A methionine on a helix of the YjbR protein from an unclassified Agromyces offered a flexible, nonpolar side chain to an approaching binder. Beyond it ran a loop bearing leucine, proline and a second methionine, with charged residues nearby. This site was the target for a 72-residue minibinder. All structures and binding outcomes described here came from computer prediction, not from measurement.

Target sequence, possibly a single domain: MSFKDDLAAAKAAVAPAKSPVIEVAVHGKLHQVVFYRASSVDWSHAAMKHLPRMDVALDRKNGYDLAGVSREISAKYGRVLEGDVETQMPAEDWVDFWTVIAPASARDIEASVWHLHEFDAEREIEDAKKASKRRPVSRKKSG

Starting binder: MIYLFLDRAGTLLYAIAPYSSPASPDGYALYRRQSPGSRRFDIRPISREEAERFLAEFRANPDFREEVYPAA

Predicted complex (target, then binder):
Amino acid sequence: MSFKDDLAAAKAAVAPAKSPVIEVAVHGKLHQVVFYRASSVDWSHAAMKHLPRMDVALDRKNGYDLAGVSREISAKYGRVLEGDVETQMPAEDWVDFWTVIAPASARDIEASVWHLHEFDAEREIEDAKKASKRRPVSRKKSG
Amino acid sequence: MIYLFLDRAGTLLYAIAPYSSPASPDGYALYRRQSPGSRRFDIRPISREEAERFLAEFRANPDFREEVYPAA
């Protein structure tokens, strides 16, 4: 299968990659959010504008401020769930959201955004490598 | 303000951004990408005066493209 065919299939995909549902408390009430994976262009642009925080090990490893990138992509890639309905909020509502949630909740969302863009992408590559290789014959010793 | 200096390929090589530390509560940091292909930066706190000197040096370099954004 050619690269062009694989690209066309990806563009035709019905279910874009998204995070698990993240529960957060807002004004004492439970709400749910989810993030879609940002395009490589949008992610790179956000990462360039959000320089790594000196005292954050993950930022230094990734080369960007995860908190800043997560906030920047929220308007385009974040959704609020009300039942089964996803709602896209404008940027000013996301600013208010990030301002009022607890620090622990913010870290949970940031971690999910990171997993979606960094960890899951690495796993997809490793899975594709495994699918392209013949399985080796393995011997198992009974213990 | 956050000052970014990119090469002709669009790679961020240097940045100067506000940075607060006990030794320099209203200072800056200089970010230098460790190599063009690296995700990592060397990050060094610098004074306002040092920041002004680096900005002048980088702006004088014809190989750099500058982008400026508000600090959060």

In the starting model, binder L4, L6 and L12 gathered around target M48, while binder A15 and Y31 met target L51. Binder Y19, I43 and P45 lay against target M54, and binder R39 formed a salt bridge with target E118. Every change below was made in the binder.

## Trial 1: I43V, F54L and Y69F

With I43V, F54L and Y69F, predicted affinity fell sharply. Binder I43 had rested on target M54 and binder Y69 on target K49, whereas F54, in the binder's helix, had no lasting target contact. The variant could not be placed reliably on the target, and the three effects could not be separated.

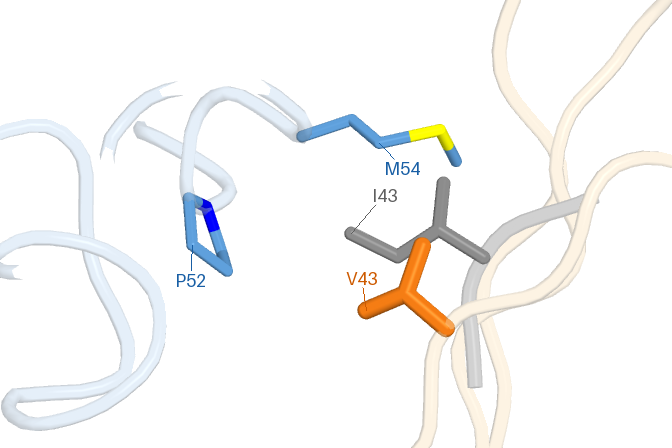
I43V near target P52 and M54, with the old side chain gray, the new one orange and target residues blue. Here and below, any dashes link polar atoms that lie close in one sampled model; the text follows the consensus of the predictions, so the two can differ.

## Trial 2: I2Q

The modelled grip of the I2Q variant tightened. Isoleucine, in the binder's first strand, had only grazed target K49 and L51. Glutamine lay against L51 and hydrogen-bonded to the backbone of K49. Its longer side chain ends in an amide, which probably let it use a polar partner unavailable to isoleucine. This became the best design so far.

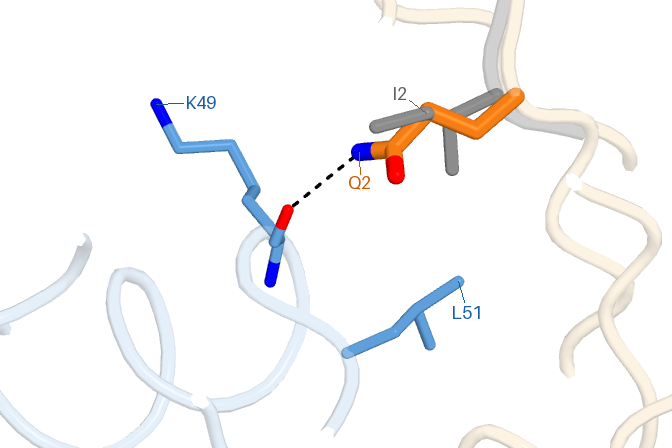
I2Q beside target K49 and L51.

## Trial 3: L4N and F41M

As a result of L4N and F41M, predicted affinity increased. In the first strand, N4 exchanged leucine's nonpolar contact with target M48 for a hydrogen bond to its backbone. In the fourth, M41 kept phenylalanine's contact with target P52, reached G63 and formed a backbone-to-backbone hydrogen bond with R60.

Binder Q2 switched its hydrogen bond from target K49 to M48, and binder R40 and I43 gained contacts with target K61 and R60, respectively. Binder Y31 lost its hydrogen bond to target P52. An amide and a flexible methionine may have allowed a closer fit, although neither could be credited alone. Both were carried forward.

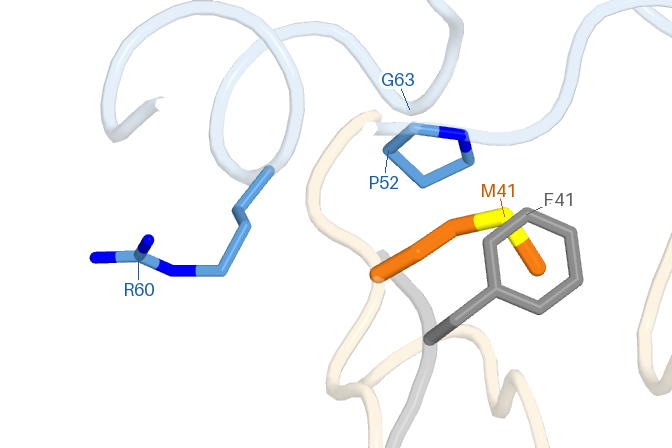
F41M with target P52, R60 and G63.

## Trial 4: A15I

Through A15I, the binder lost much of its predicted affinity. Alanine, in the second strand, had sat against target L51, and the variant had no dependable bound position. A methyl group apparently suited this spot, whereas a larger, branched side chain probably crowded it.

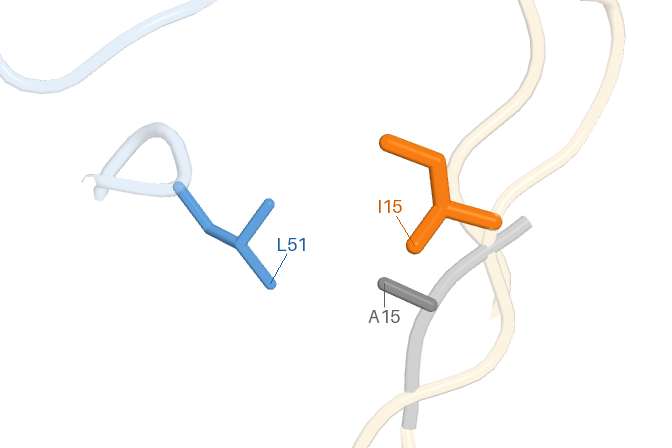
A15I next to target L51.

## Trial 5: L12V and Y19F

The computed grip of the variant carrying L12V and Y19F loosened greatly. Both positions lay in loops. F19 met target M54 as tyrosine had, but the shorter V12 scarcely reached target M48, and binder L6 lost its contact there too. Poorer cover of M48 was a plausible cause, though removal of the tyrosine hydroxyl could also have mattered.

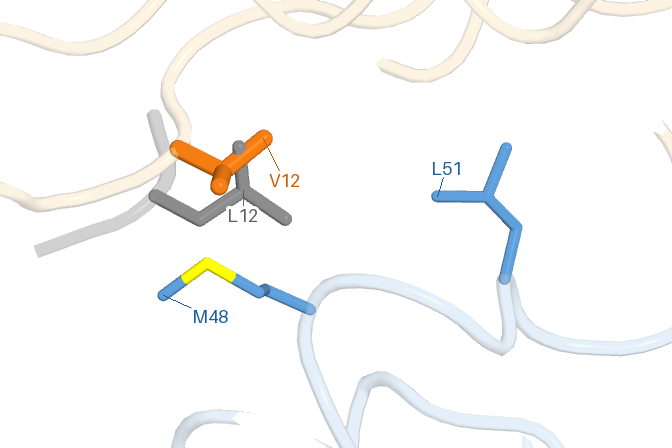
L12V with target M48 and L51.

## Trial 6: Y19P and I43R

After Y19P and I43R, predicted affinity decreased steeply. Proline gave up tyrosine's contact with target M54. R43 still touched M54, but no longer P52 or R60. The binder shifted: its P22 and A23 met the target loop, while its R39, R40 and M41 lost contacts with target N62, K61 and P52, respectively. Removing an aromatic ring and introducing charge may both have disturbed the nonpolar fit around M54.

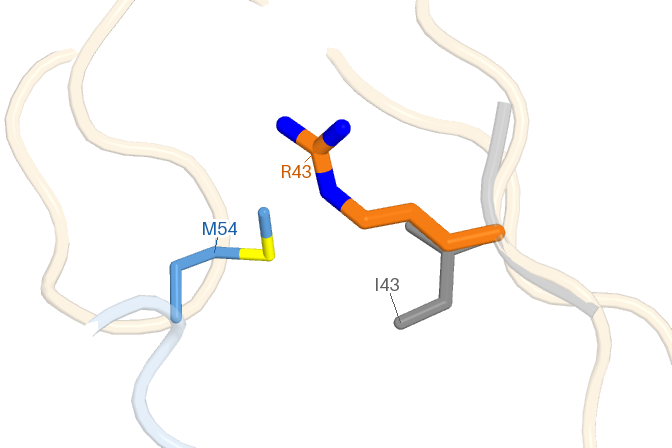
I43R near target M54, with the old binder superimposed on the new pose.

## Trial 7: Q2V and R39H

The changes Q2V and R39H brought a large fall in predicted affinity. Binder Q2 had hydrogen-bonded to the backbone of target M48, and loop residue R39 had by now formed salt bridges with both E118 and E122 of the target. No trustworthy complex emerged. Valine has no side-chain amide, and histidine is short and usually uncharged, so either loss could have been responsible.

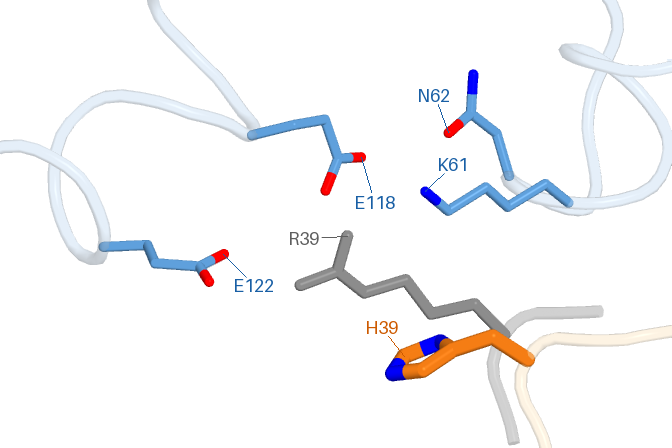
R39H with target K61, N62, E118 and E122.

## Trial 8: G37R, S47T and A72Q

With G37R, S47T and A72Q, the modelled grip tightened. Loop positions 37 and 47 made no persistent target contact before or after. At the binder's end, Q72 brushed target K49 and H50, which alanine had not. These slight contacts did not explain the gain. All three changes entered the best design so far.

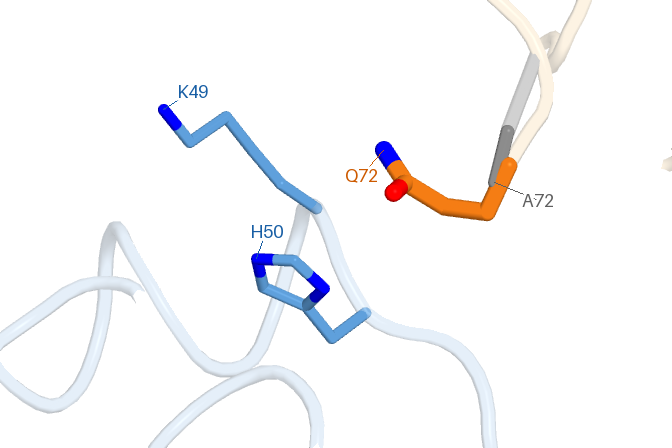
A72Q near target K49 and H50.

## Trial 9: L6M and R39Y

As a result of L6M and R39Y, expected affinity dropped markedly. M6, in the first strand, lost leucine's contact with target M48. Y39 still lay against target N62, but the salt bridges to E118 and E122 and the backbone hydrogen bond to G63 disappeared. Binder Q72 settled against target H50. Neutral tyrosine probably suited the acidic pair poorly, although the loss at M48 may have contributed.

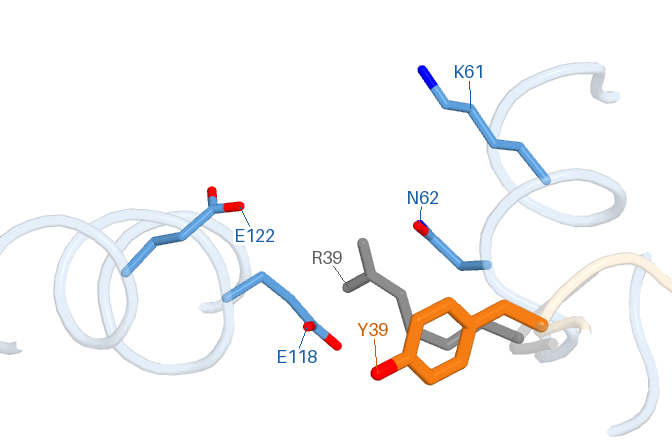
R39Y with target K61, N62, E118 and E122.

## Trial 10: A15G, E67R and Y69H

Through A15G, E67R and Y69H, predicted affinity fell a long way. Lacking alanine's methyl group, G15 hardly met target L51. In the fifth strand, R67 lost glutamate's faint contact with target M48, while H69 stayed against target K49. Reduced packing at L51 or added positive charge near K49 might have hurt, but no single cause was established.

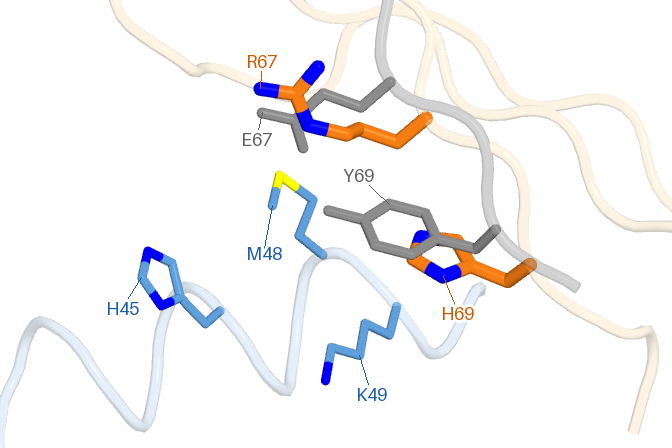
Y69H and E67R with target H45, M48 and K49.

## Trial 11: S38A, I43V and Y69F

The computed grip of the variant with S38A, I43V and Y69F was essentially unchanged, and it was not retained. Loop position 38 remained out of steady contact. V43 kept target M54 and R60 but lost P52, and F69 preserved the contact with K49. Binder Q72 gained target H50, while binder R39 lost N62. Tolerance of I43V and Y69F here cast suspicion on F54L in trial 1, although the surrounding sequence had since changed.

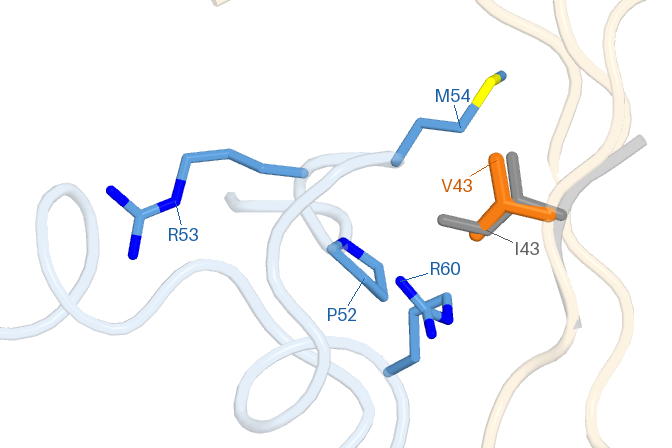
I43V with target P52, R53, M54 and R60.

## Trial 12: G10H

After G10H, predicted affinity held. Glycine and histidine at this loop position both merely skimmed target M48, suggesting that the ring found room without adding useful contact. Glycine was kept.

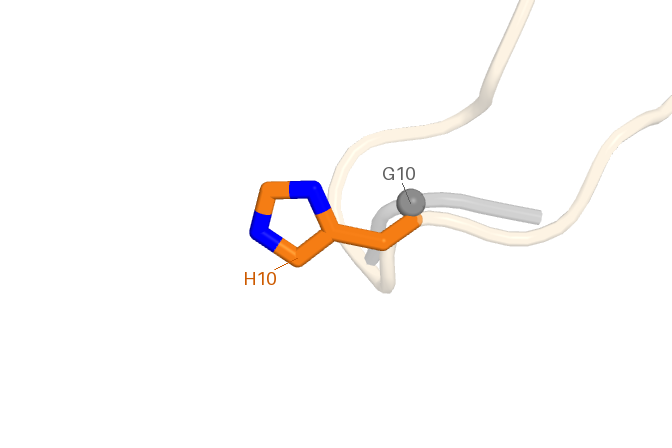
G10H, with no target residue near enough to be drawn.

## Trial 13: E67I

The change E67I left predicted affinity about level. Isoleucine touched target M48 as lightly as glutamate had, and binder Q2 gained a hydrogen bond to the backbone of target K49 without evident benefit. The negative charge at position 67 thus seemed dispensable, but the change was not adopted.

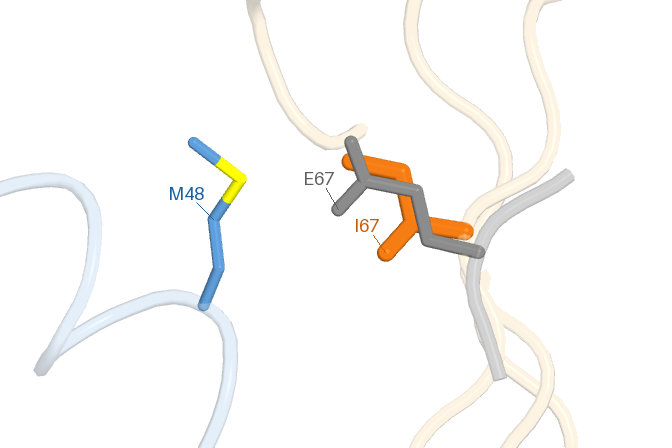
E67I near target M48.

## Trial 14: Q2I and M41F

When Q2I and M41F restored two starting residues, the modelled grip loosened considerably. I2 still met target L51 but could not hydrogen-bond to M48. F41 retained target P52 and G63 but lost the backbone bond to R60. Binder R39 lost its bond to target G63, and binder I43 parted from target P52 and R60, although binder Y31 regained its bond to P52. Together with trials 2 and 3, this suggested that nonpolar contact could not replace the hydrogen bonds to the target backbone.

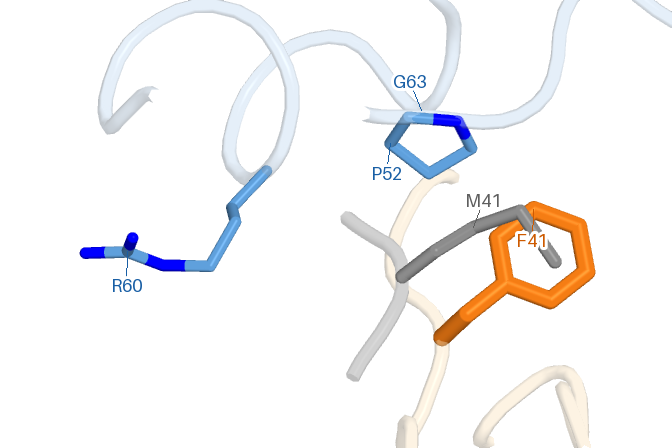
M41F with target P52, R60 and G63.

## Trial 15: R40E and Y69F

Following R40E and Y69F, expected affinity held steady, and neither was kept. In its loop, binder R40 had lain close to the similarly charged target R60. Glutamate removed that pairing and still rested on target K61, but lost the backbone hydrogen bond to it. F69 again met target K49. Either the effects offset each other or charge at position 40 mattered little.

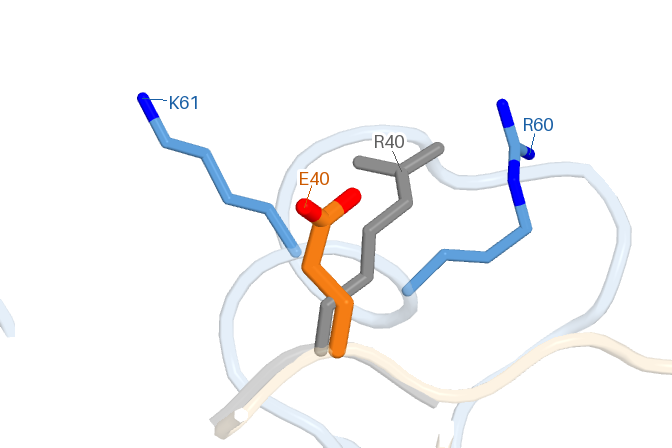
R40E beside target R60 and K61.

## Trial 16: R40H

With R40H, predicted affinity stayed much the same. Histidine preserved both the packing and the backbone hydrogen bond with target K61, and also lay against R60. Removing the like charge brought no clear gain, so any repulsion was probably mild. Arginine remained.

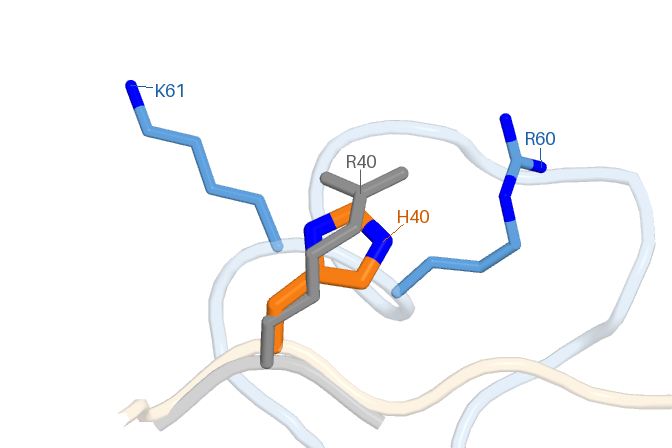
R40H beside target R60 and K61.

## Trial 17: R39K

The modelled grip of the R39K variant neither tightened nor loosened. Lysine reproduced arginine's contact with target N62, its backbone bond to G63 and its salt bridges with E118 and E122. A long, positively charged side chain therefore seemed sufficient. The best design so far kept arginine.

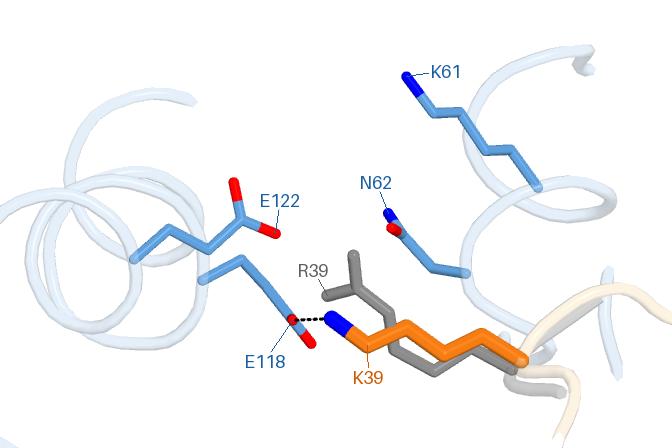
R39K with target K61, N62, E118 and E122.

## Trial 18: G10I

As a result of G10I, predicted affinity decreased sharply. Glycine had only skimmed target M48, and the variant gave no credible bound arrangement. Since histidine had been tolerated, size alone was an unlikely cause. Isoleucine branches next to the backbone and may have been incompatible with the loop's shape.

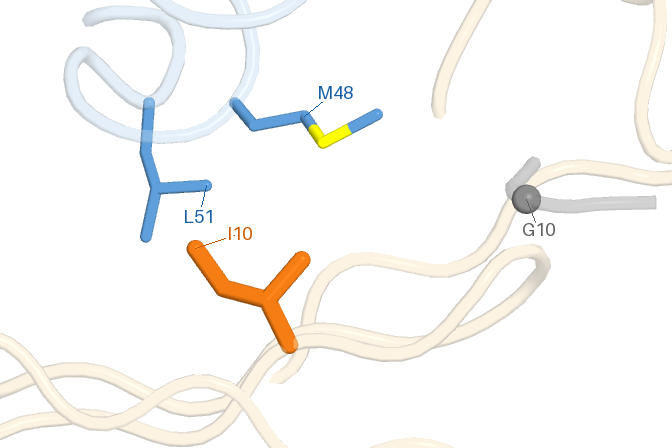
G10I near target M48 and L51, with the variant superimposed on the earlier design's pose.

## The resulting design

The best design overall came from trial 8 and carried I2Q, L4N, G37R, F41M, S47T and A72Q. Its interface was modelled with confidence, and its predicted binding far exceeded that of the starting binder.

Final binder: MQYNFLDRAGTLLYAIAPYSSPASPDGYALYRRQSPRSRRMDIRPITREEAERFLAEFRANPDFREEVYPAQ

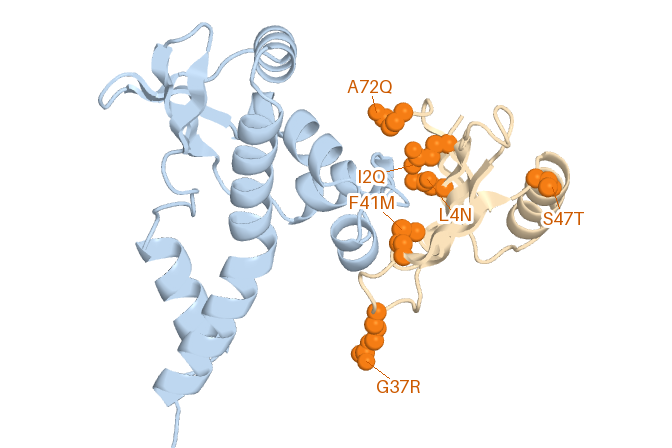
The final complex, with the target pale blue, the binder pale orange and side chains differing from the start as orange spheres.

The predictions favored a binder that covered the target's nonpolar side chains while hydrogen-bonding to its backbone. Around target M48, this meant amides at binder positions 2 and 4 and leucines at 6 and 12. Target L51 was met by the small A15 and the aromatic Y31, and target M54 by Y19, P45 and isoleucine or valine at 43. Binder M41 lay against target P52 and bonded to the backbone of R60, while arginine or lysine at 39 paired with target E118 and E122. The evidence was most direct for positions 2, 15 and 39, each of which was changed alone.

Binder positions 40 and 67 allowed some variety, and either tyrosine or phenylalanine at 69 served against target K49. The predictions argued most clearly against isoleucine at binder position 10 or 15. Less certainly, because other changes accompanied them, they disfavored thinning the cover over target M48, L51 or M54, placing arginine at binder position 43, and removing the positive charge from position 39.